# Design review: a minibinder against bacterial acylphosphatase

The binder covers a surface of bacterial acylphosphatase where a loop runs into the start of a helix. An arginine and two aromatic side chains project from that helix, and neighbouring loops add further aromatic residues around it.

Target sequence: MVKCLKIKIYGRVQGVSFRYFAKQKADELGLCGWARNENDGAVYIEAEGEEEKLKQFLDYCRQGPRWARIEKVDYEYGEKLKKYKNFGYEF

Starting binder, a helical design of 74 residues: QNPAEKLEIILLKILRRKMKKLGFSKKDQDKYLKMFKKQVKRSEKQAKGKKAFMIMMIDSFDFVLNLIKRKAAQ

The predicted pose of the binder on its target:
């Protein structure tokens, strides 16, 4: 039931507070993990928790915050749990 | 005396200082500062409270700073 989801979000997704809003959504869903801006302009996220909640989080990532333009969302489930304690930013 | 306004002023100074050291033209400096200011204004409209606004401002600063660094490396 508890899984680790790896997500990479492409588009106009940096500089729109994606990491902040991703944290707010993850906290709402009881998910742990982290979010990072990537050098290629994407946002990378690892989220860990109940699979049903991970699916809801993924749906959020497809929509993004107000000024984001989502072009593509890639995801995969990780092989092992990382056992994150909270959801944070990585700079 | 607004902490968020003070933070914005500090971050603008840091960005301009960094661009001067990296050899950006005045025109390009103004361009990136305008980009940062626009993102700050958007964050102010979205933020629920002063703490959220300041966190969003730091997110925008990190984005613009890294963009400047990548541009200078080209």
């Amino acid at each position: 039931m508890v899984k680790c989801l790896k997500i990479k979000i492409y588009g106009r997704v940096q500089g729109v507070s994606f990491r902040y809003f991703a944290k707010q959504k993850a906290d709402e869903l009881g998910l742990c993990g982290w979010a990072r801006n990537e050098n290629d302009g994407a946002v990378y996220i690892e989220a860990e928790g109940e699979e049903e909640k991970l699916k809801q989080f993924l749906d959020y990532c497809r929509q993004g915050p107000r000024w984001a333009r989502i072009e593509k969302v890639d995801y995969e489930y990780g092989e092992k749990l990382k056992k994150y304690k909270n959801f944070g930013y990585e700079f | 005396q607004n902490p968020a306004e003070k933070l914005e002023i500090i971050l603008l100074k840091i960005l301009r200082r960094k661009m001067k050291k990296l050899g950006f033209s005045k025109k390009d400096q103004d361009k990136y500062l305008k980009m940062f200011k626009k993102q700050v204004k958007r964050s102010e409209k979205q933020a629920k409270g002063k703490k959220a606004f300041m966190i969003m401002m730091i997110d925008s600063f990190d984005f613009v700073l890294n963009l400047i660094k990548r541009k200078a490396a080209q």

The binder's third helix supplies most of the starting interface. Its Ala52 and Ile55 lie against target Tyr20, Met56 reaches target Ser17, Tyr20 and Phe21, and Phe63 covers target Gln14 and Gly15. Binder Asp59 and Asp62 both form salt bridges with target Arg19. From the second helix, Gln39 meets target Gly15, Arg42 rests on target Trp67, and Gln46 touches target Phe21 and Trp67.

Nothing here rests on binding measurements, as every structure and outcome is computed. Each mutant is made from the best design so far, called the reference, and is compared with it. All substitutions are in the binder.

## The second helix, facing target Gly15 and Trp67

Here is what Q39N and S43A together do to this binder: they raise its predicted affinity. The shorter Asn39 only grazes target Gly15, where glutamine sat against it. Binder Ser43 brushed target Ser17, whereas Ala43 makes no lasting contact with the target. Contact therefore decreases, which does not explain the gain. Alanine may stabilize the helix, but neither substitution is tested alone. Both are carried forward in the new reference.

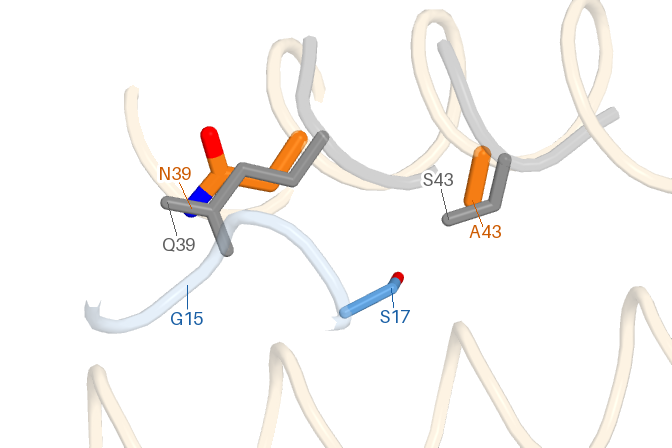
Q39N and S43A beside target Gly15 and Ser17, with old side chains in gray, new ones in orange and target residues in blue. In every panel, a dashed line is a polar contact in that particular model; the description keeps to bonds found in a majority of the models.

For binding to the target, R42A is predicted to be very harmful. Binder Arg42 lies against target Trp67, though it also brings a positive charge near target Arg12. With alanine, the binder can no longer be placed reliably. Losing the long side chain over the indole ring probably costs more than any relief of repulsion returns.

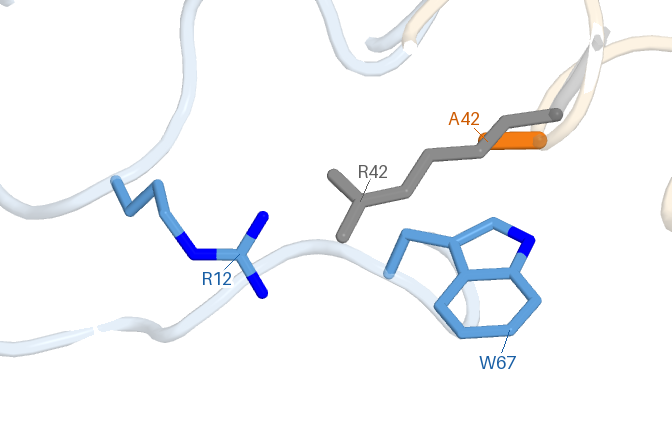
R42A with target Arg12 and Trp67.

## The third helix, facing target Arg19, Tyr20 and Phe91

The M56L mutant is expected to bind the target far less avidly than the reference. Binder Met56 sits in the middle of the interface against target Ser17, Tyr20 and Phe21, and the leucine version yields no dependable complex. Both residues are hydrophobic, so shape is the likely issue: a flexible, unbranched methionine can settle where a shorter, forked leucine may not.

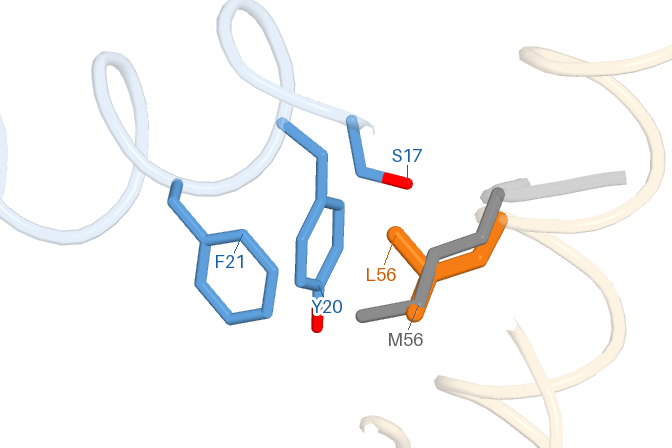
M56L among target Ser17, Tyr20 and Phe21.

The mutant combining I55M, D62L and R70H is modelled to bind the target much worse. In the reference, binder Ile55 touches target Tyr20 and Tyr89, while Asp62 pairs with target Arg19 and lies against target Phe91. Binder Arg70 rests on the target's own Asn39 and hydrogen-bonds to its backbone. The mutant's placement is uncertain. The lost salt bridge is a plausible cause, but the three effects cannot be separated.

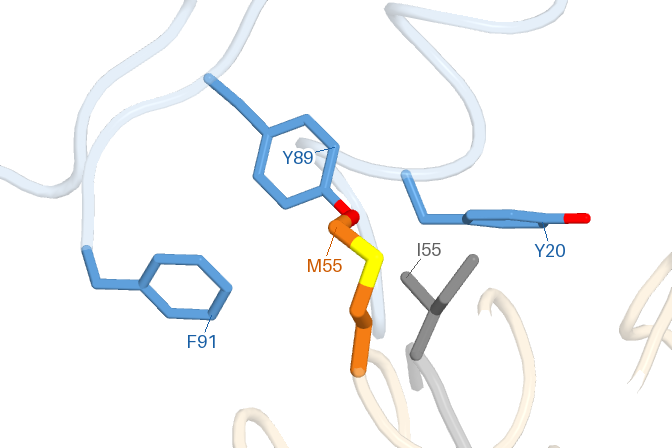
I55M with target Tyr20, Tyr89 and Phe91.

Computed affinity after I58S stands far below that of the reference. Binder Ile58 gives target Phe91 a nonpolar surface to rest on, and with serine no convincing binding mode emerges. A small hydroxyl side chain is presumably a poor partner for that ring, and it may also weaken the helix.

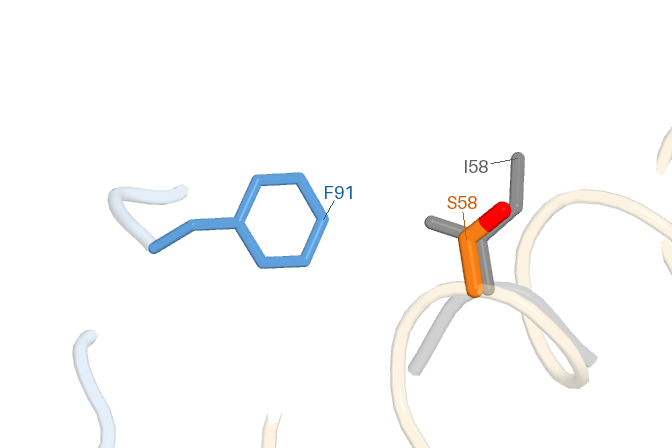
I58S beside target Phe91.

Pairing N39Q with D62L sharply lowers this binder's predicted affinity. The first substitution restores the starting glutamine near target Gly15. The second removes the carboxylate that pairs with target Arg19 beside target Phe91, and the resulting complex is poorly defined. Since the starting design accommodates Gln39, and D62L now appears in two large losses, suspicion falls on D62L, although neither mutant isolates it.

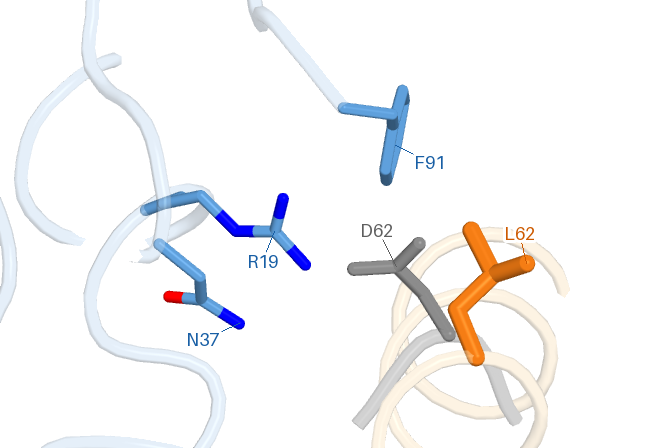
D62L with target Arg19, Asn37 and Phe91.

## The target loops carrying Trp67 and Gln14

R42L is expected to do serious harm to binding. Leucine at this second-helix position still lies against target Trp67, and the like-charge approach to target Arg12 is gone, so the contacts do not account for the loss. Taken with R42A, the result suggests that simply touching the tryptophan is insufficient. Arginine's reach, or the attraction between its cationic group and an aromatic ring, may be what counts.

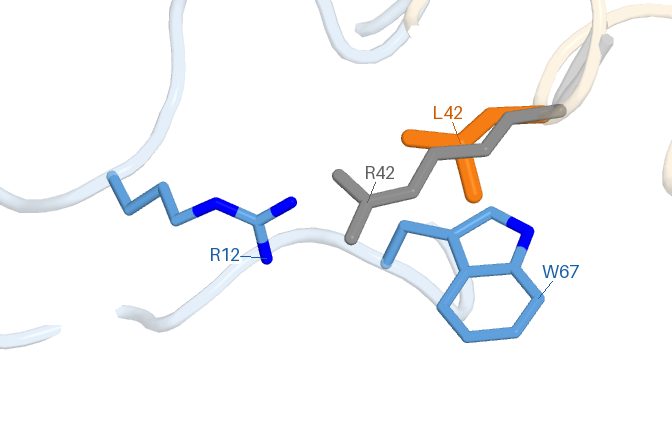
R42L with target Arg12 and Trp67.

The mutant with F63I and R70E is computed to hold the target much less tightly than the reference does. Binder Phe63 loses the flat ring that covers target Gln14 and Gly15. Binder Arg70, which donates a hydrogen bond to the backbone of target Asn39, becomes a carboxylate that cannot do so. No trustworthy arrangement is found for the pair of proteins, and either substitution could be responsible.

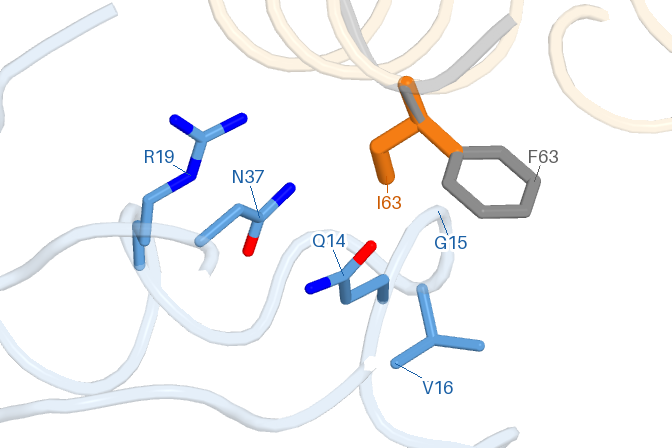
F63I laid onto the reference pose, with target Gln14, Gly15, Val16, Arg19 and Asn37.

The F63D mutant is predicted to bind the target far worse. Here position 63 changes alone, and that is enough to leave the binder without a settled position. Target Gly15 has no side chain, so a broad ring can lie close along the loop backbone. Aspartate probably covers too little of that surface, and its charge would be costly to bury.

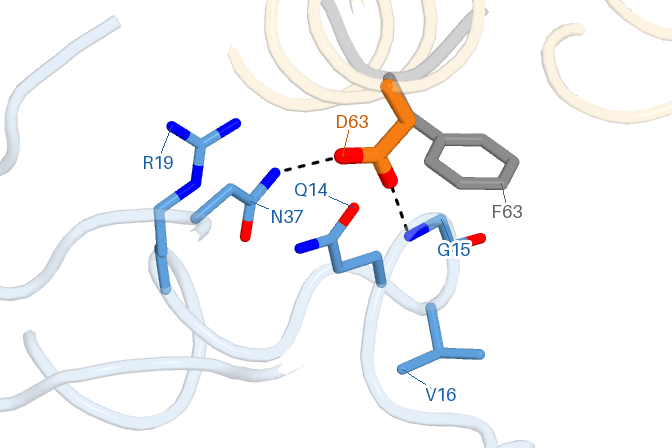
F63D with target Gln14, Gly15, Val16, Arg19 and Asn37.

Modelled affinity after R42W and F63H falls far below that of the reference. Tryptophan replaces the binder arginine on target Trp67, and a smaller, more polar ring replaces the phenylalanine over target Gln14 and Gly15. The complex is too uncertain for new contacts to be read. Aromatic character at both sites is evidently insufficient, though the loss cannot be assigned to either one.

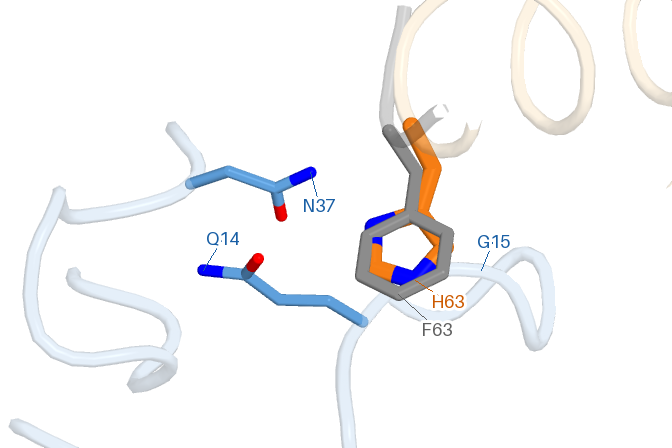
F63H with target Gln14, Gly15 and Asn37.

## The first helix and the contact face of the third

Here is what L11M does to this binder: it raises predicted affinity. Position 11 lies in the binder's first helix, and neither leucine nor methionine keeps up any contact with the target. Elsewhere, binder Arg70 stops resting against target Asn39, so the contacts offer no reason for the gain. An adjustment in how the helices fit together is one possibility. Met11 joins Asn39 and Ala43 in the reference.

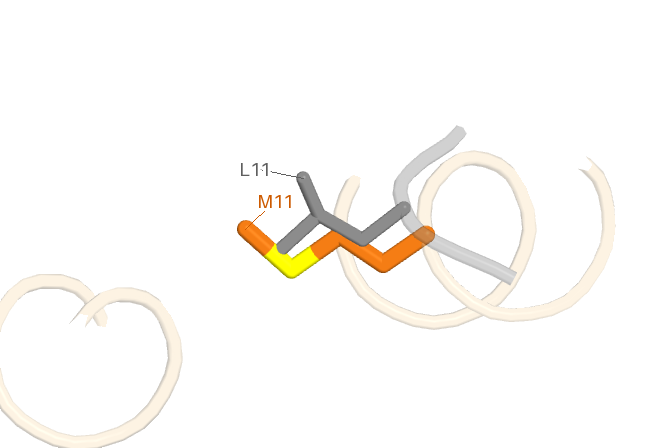
L11M, with no target residue near enough to be drawn.

For binding, F63N is computed to be highly damaging. The binder's ring over target Gln14 and Gly15 gives way to a small amide, and no reliable bound arrangement results. Asparagine resembles aspartate in size but is neutral, so charge alone is unlikely to explain the F63D result. Loss of the broad nonpolar ring fits both.

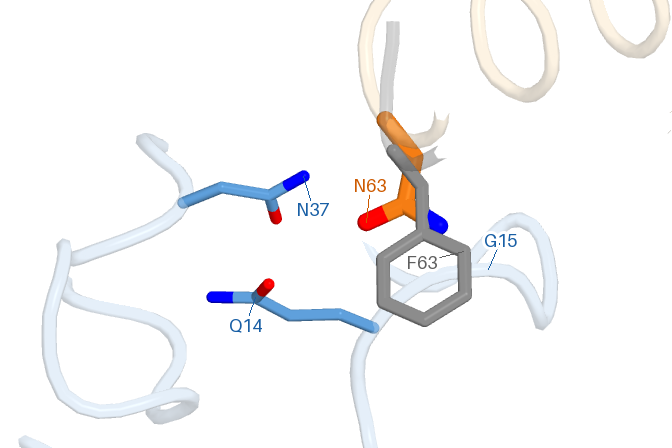
F63N with target Gln14, Gly15 and Asn37.

The mutant carrying E8S, M57Q and I58L is predicted to bind more avidly than the reference. Binder positions 8, in the first helix, and 57, in the third, have no persistent target contact before or after. Leu58 lies against target Phe91 as isoleucine did, consistent with the need for a nonpolar side chain that I58S suggests. Binder Asp59 also gains close contact with target Ser17, and Arg70 again rests on target Asn39. The third helix may be seated better, but no single substitution can take the credit. All three enter the reference.

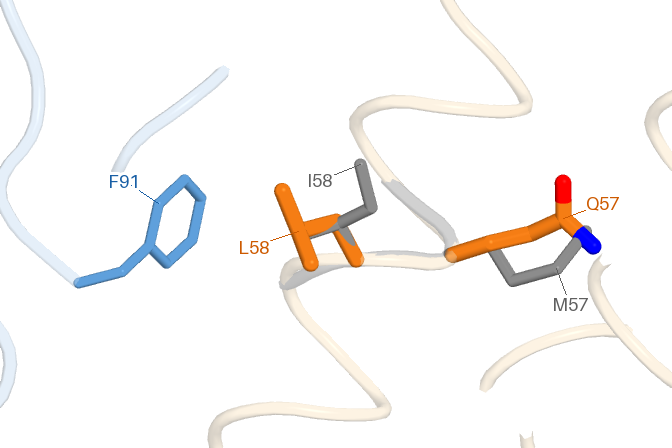
I58L and M57Q with target Phe91.

## The second and third helices around target Gly15 and Ser17

The mutant with N39D and R42F is expected to bind much worse. Binder Asn39, in glancing contact with target Gly15, acquires a negative charge, and phenylalanine replaces the arginine on target Trp67. The binding mode becomes indeterminate. This agrees with the other losses on replacing Arg42, although Asp39 may contribute.

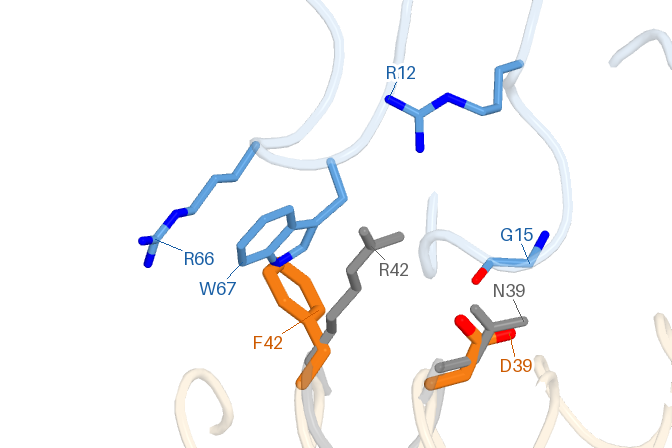
R42F and N39D laid onto the reference pose, with target Arg12, Gly15, Arg66 and Trp67.

Predicted affinity after E44R and F63Y stands about level with that of the reference. Binder position 44, in the second helix, has no stable target contact with either charge. Tyr63 covers target Gln14 and Gly15 as phenylalanine does, supporting the inference that this loop suits a six-membered aromatic ring. Offsetting effects of the two substitutions remain possible, and neither is kept.

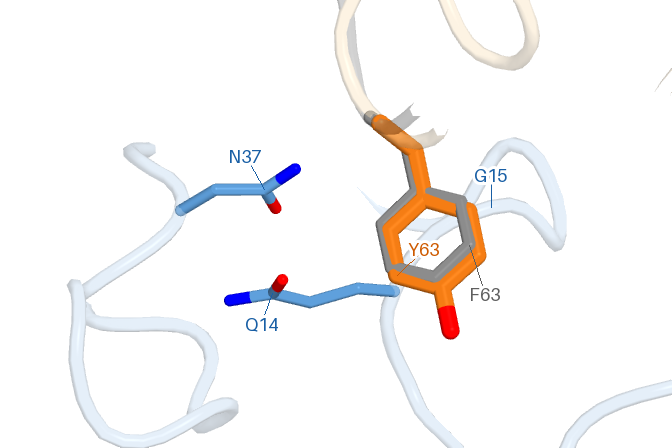
F63Y with target Gln14, Gly15 and Asn37.

Together, Q46N, A52K and D59L greatly lower the binder's computed affinity. In the reference, binder Gln46 reaches target Phe21, Arg66 and Trp67, and Ala52 sits against target Tyr20. Binder Asp59 touches target Ser17, hydrogen-bonds to its backbone and pairs with target Arg19. The mutant has no well-defined bound position. Leucine can make neither polar interaction, asparagine may fall short, and lysine may crowd the tyrosine, so any of the three could matter.

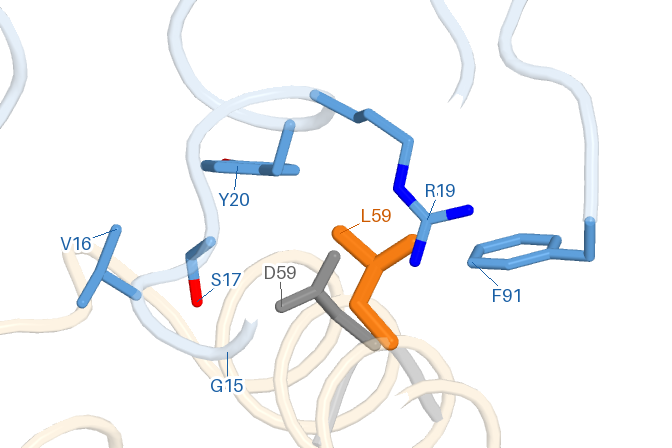
D59L laid onto the reference pose, with nearby target residues including Ser17, Arg19 and Tyr20.

## The interface as a whole

The best design carries E8S, L11M, Q39N, S43A, M57Q and I58L, and it is predicted to bind far better than the starting design, with a confidently modelled interface.

Final sequence: QNPAEKLSIIMLKILRRKMKKLGFSKKDQDKYLKMFKKNVKRAEKQAKGKKAFMIMQLDSFDFVLNLIKRKAAQ

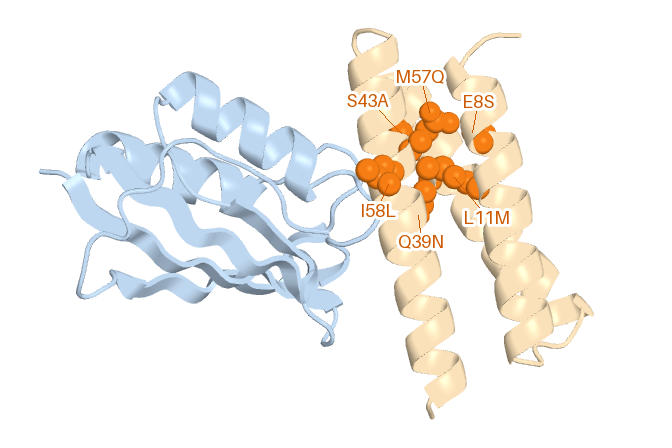
The final complex, with the target in pale blue, the binder in pale orange and side chains that differ from the start as orange spheres.

The predictions favor a helix that meets the target's aromatic residues with well-fitted nonpolar side chains. Single substitutions support methionine at binder position 56 against target Tyr20 and Phe21, and a hydrophobic residue at 58 against target Phe91, where leucine or isoleucine serves. They also support arginine at 42 on target Trp67, despite the nearby target Arg12, and phenylalanine at 63 over target Gln14 and Gly15, where tyrosine appears acceptable too.

The modelled interface also keeps binder Asp59 and Asp62 around target Arg19, Ala52 and Ile55 on target Tyr20, Gln46 by target Phe21 and Trp67, and Arg70 on target Asn39. The case for each is weaker, because these positions change only in combination.

The predicted gains come from substitutions outside the main contacts or conservative ones at their edge, so these are the favored places to explore. The predictions argue against replacing Arg42, putting leucine at 56, placing small polar residues at 58 or 63, and, less certainly, trading either aspartate for a hydrophobic side chain.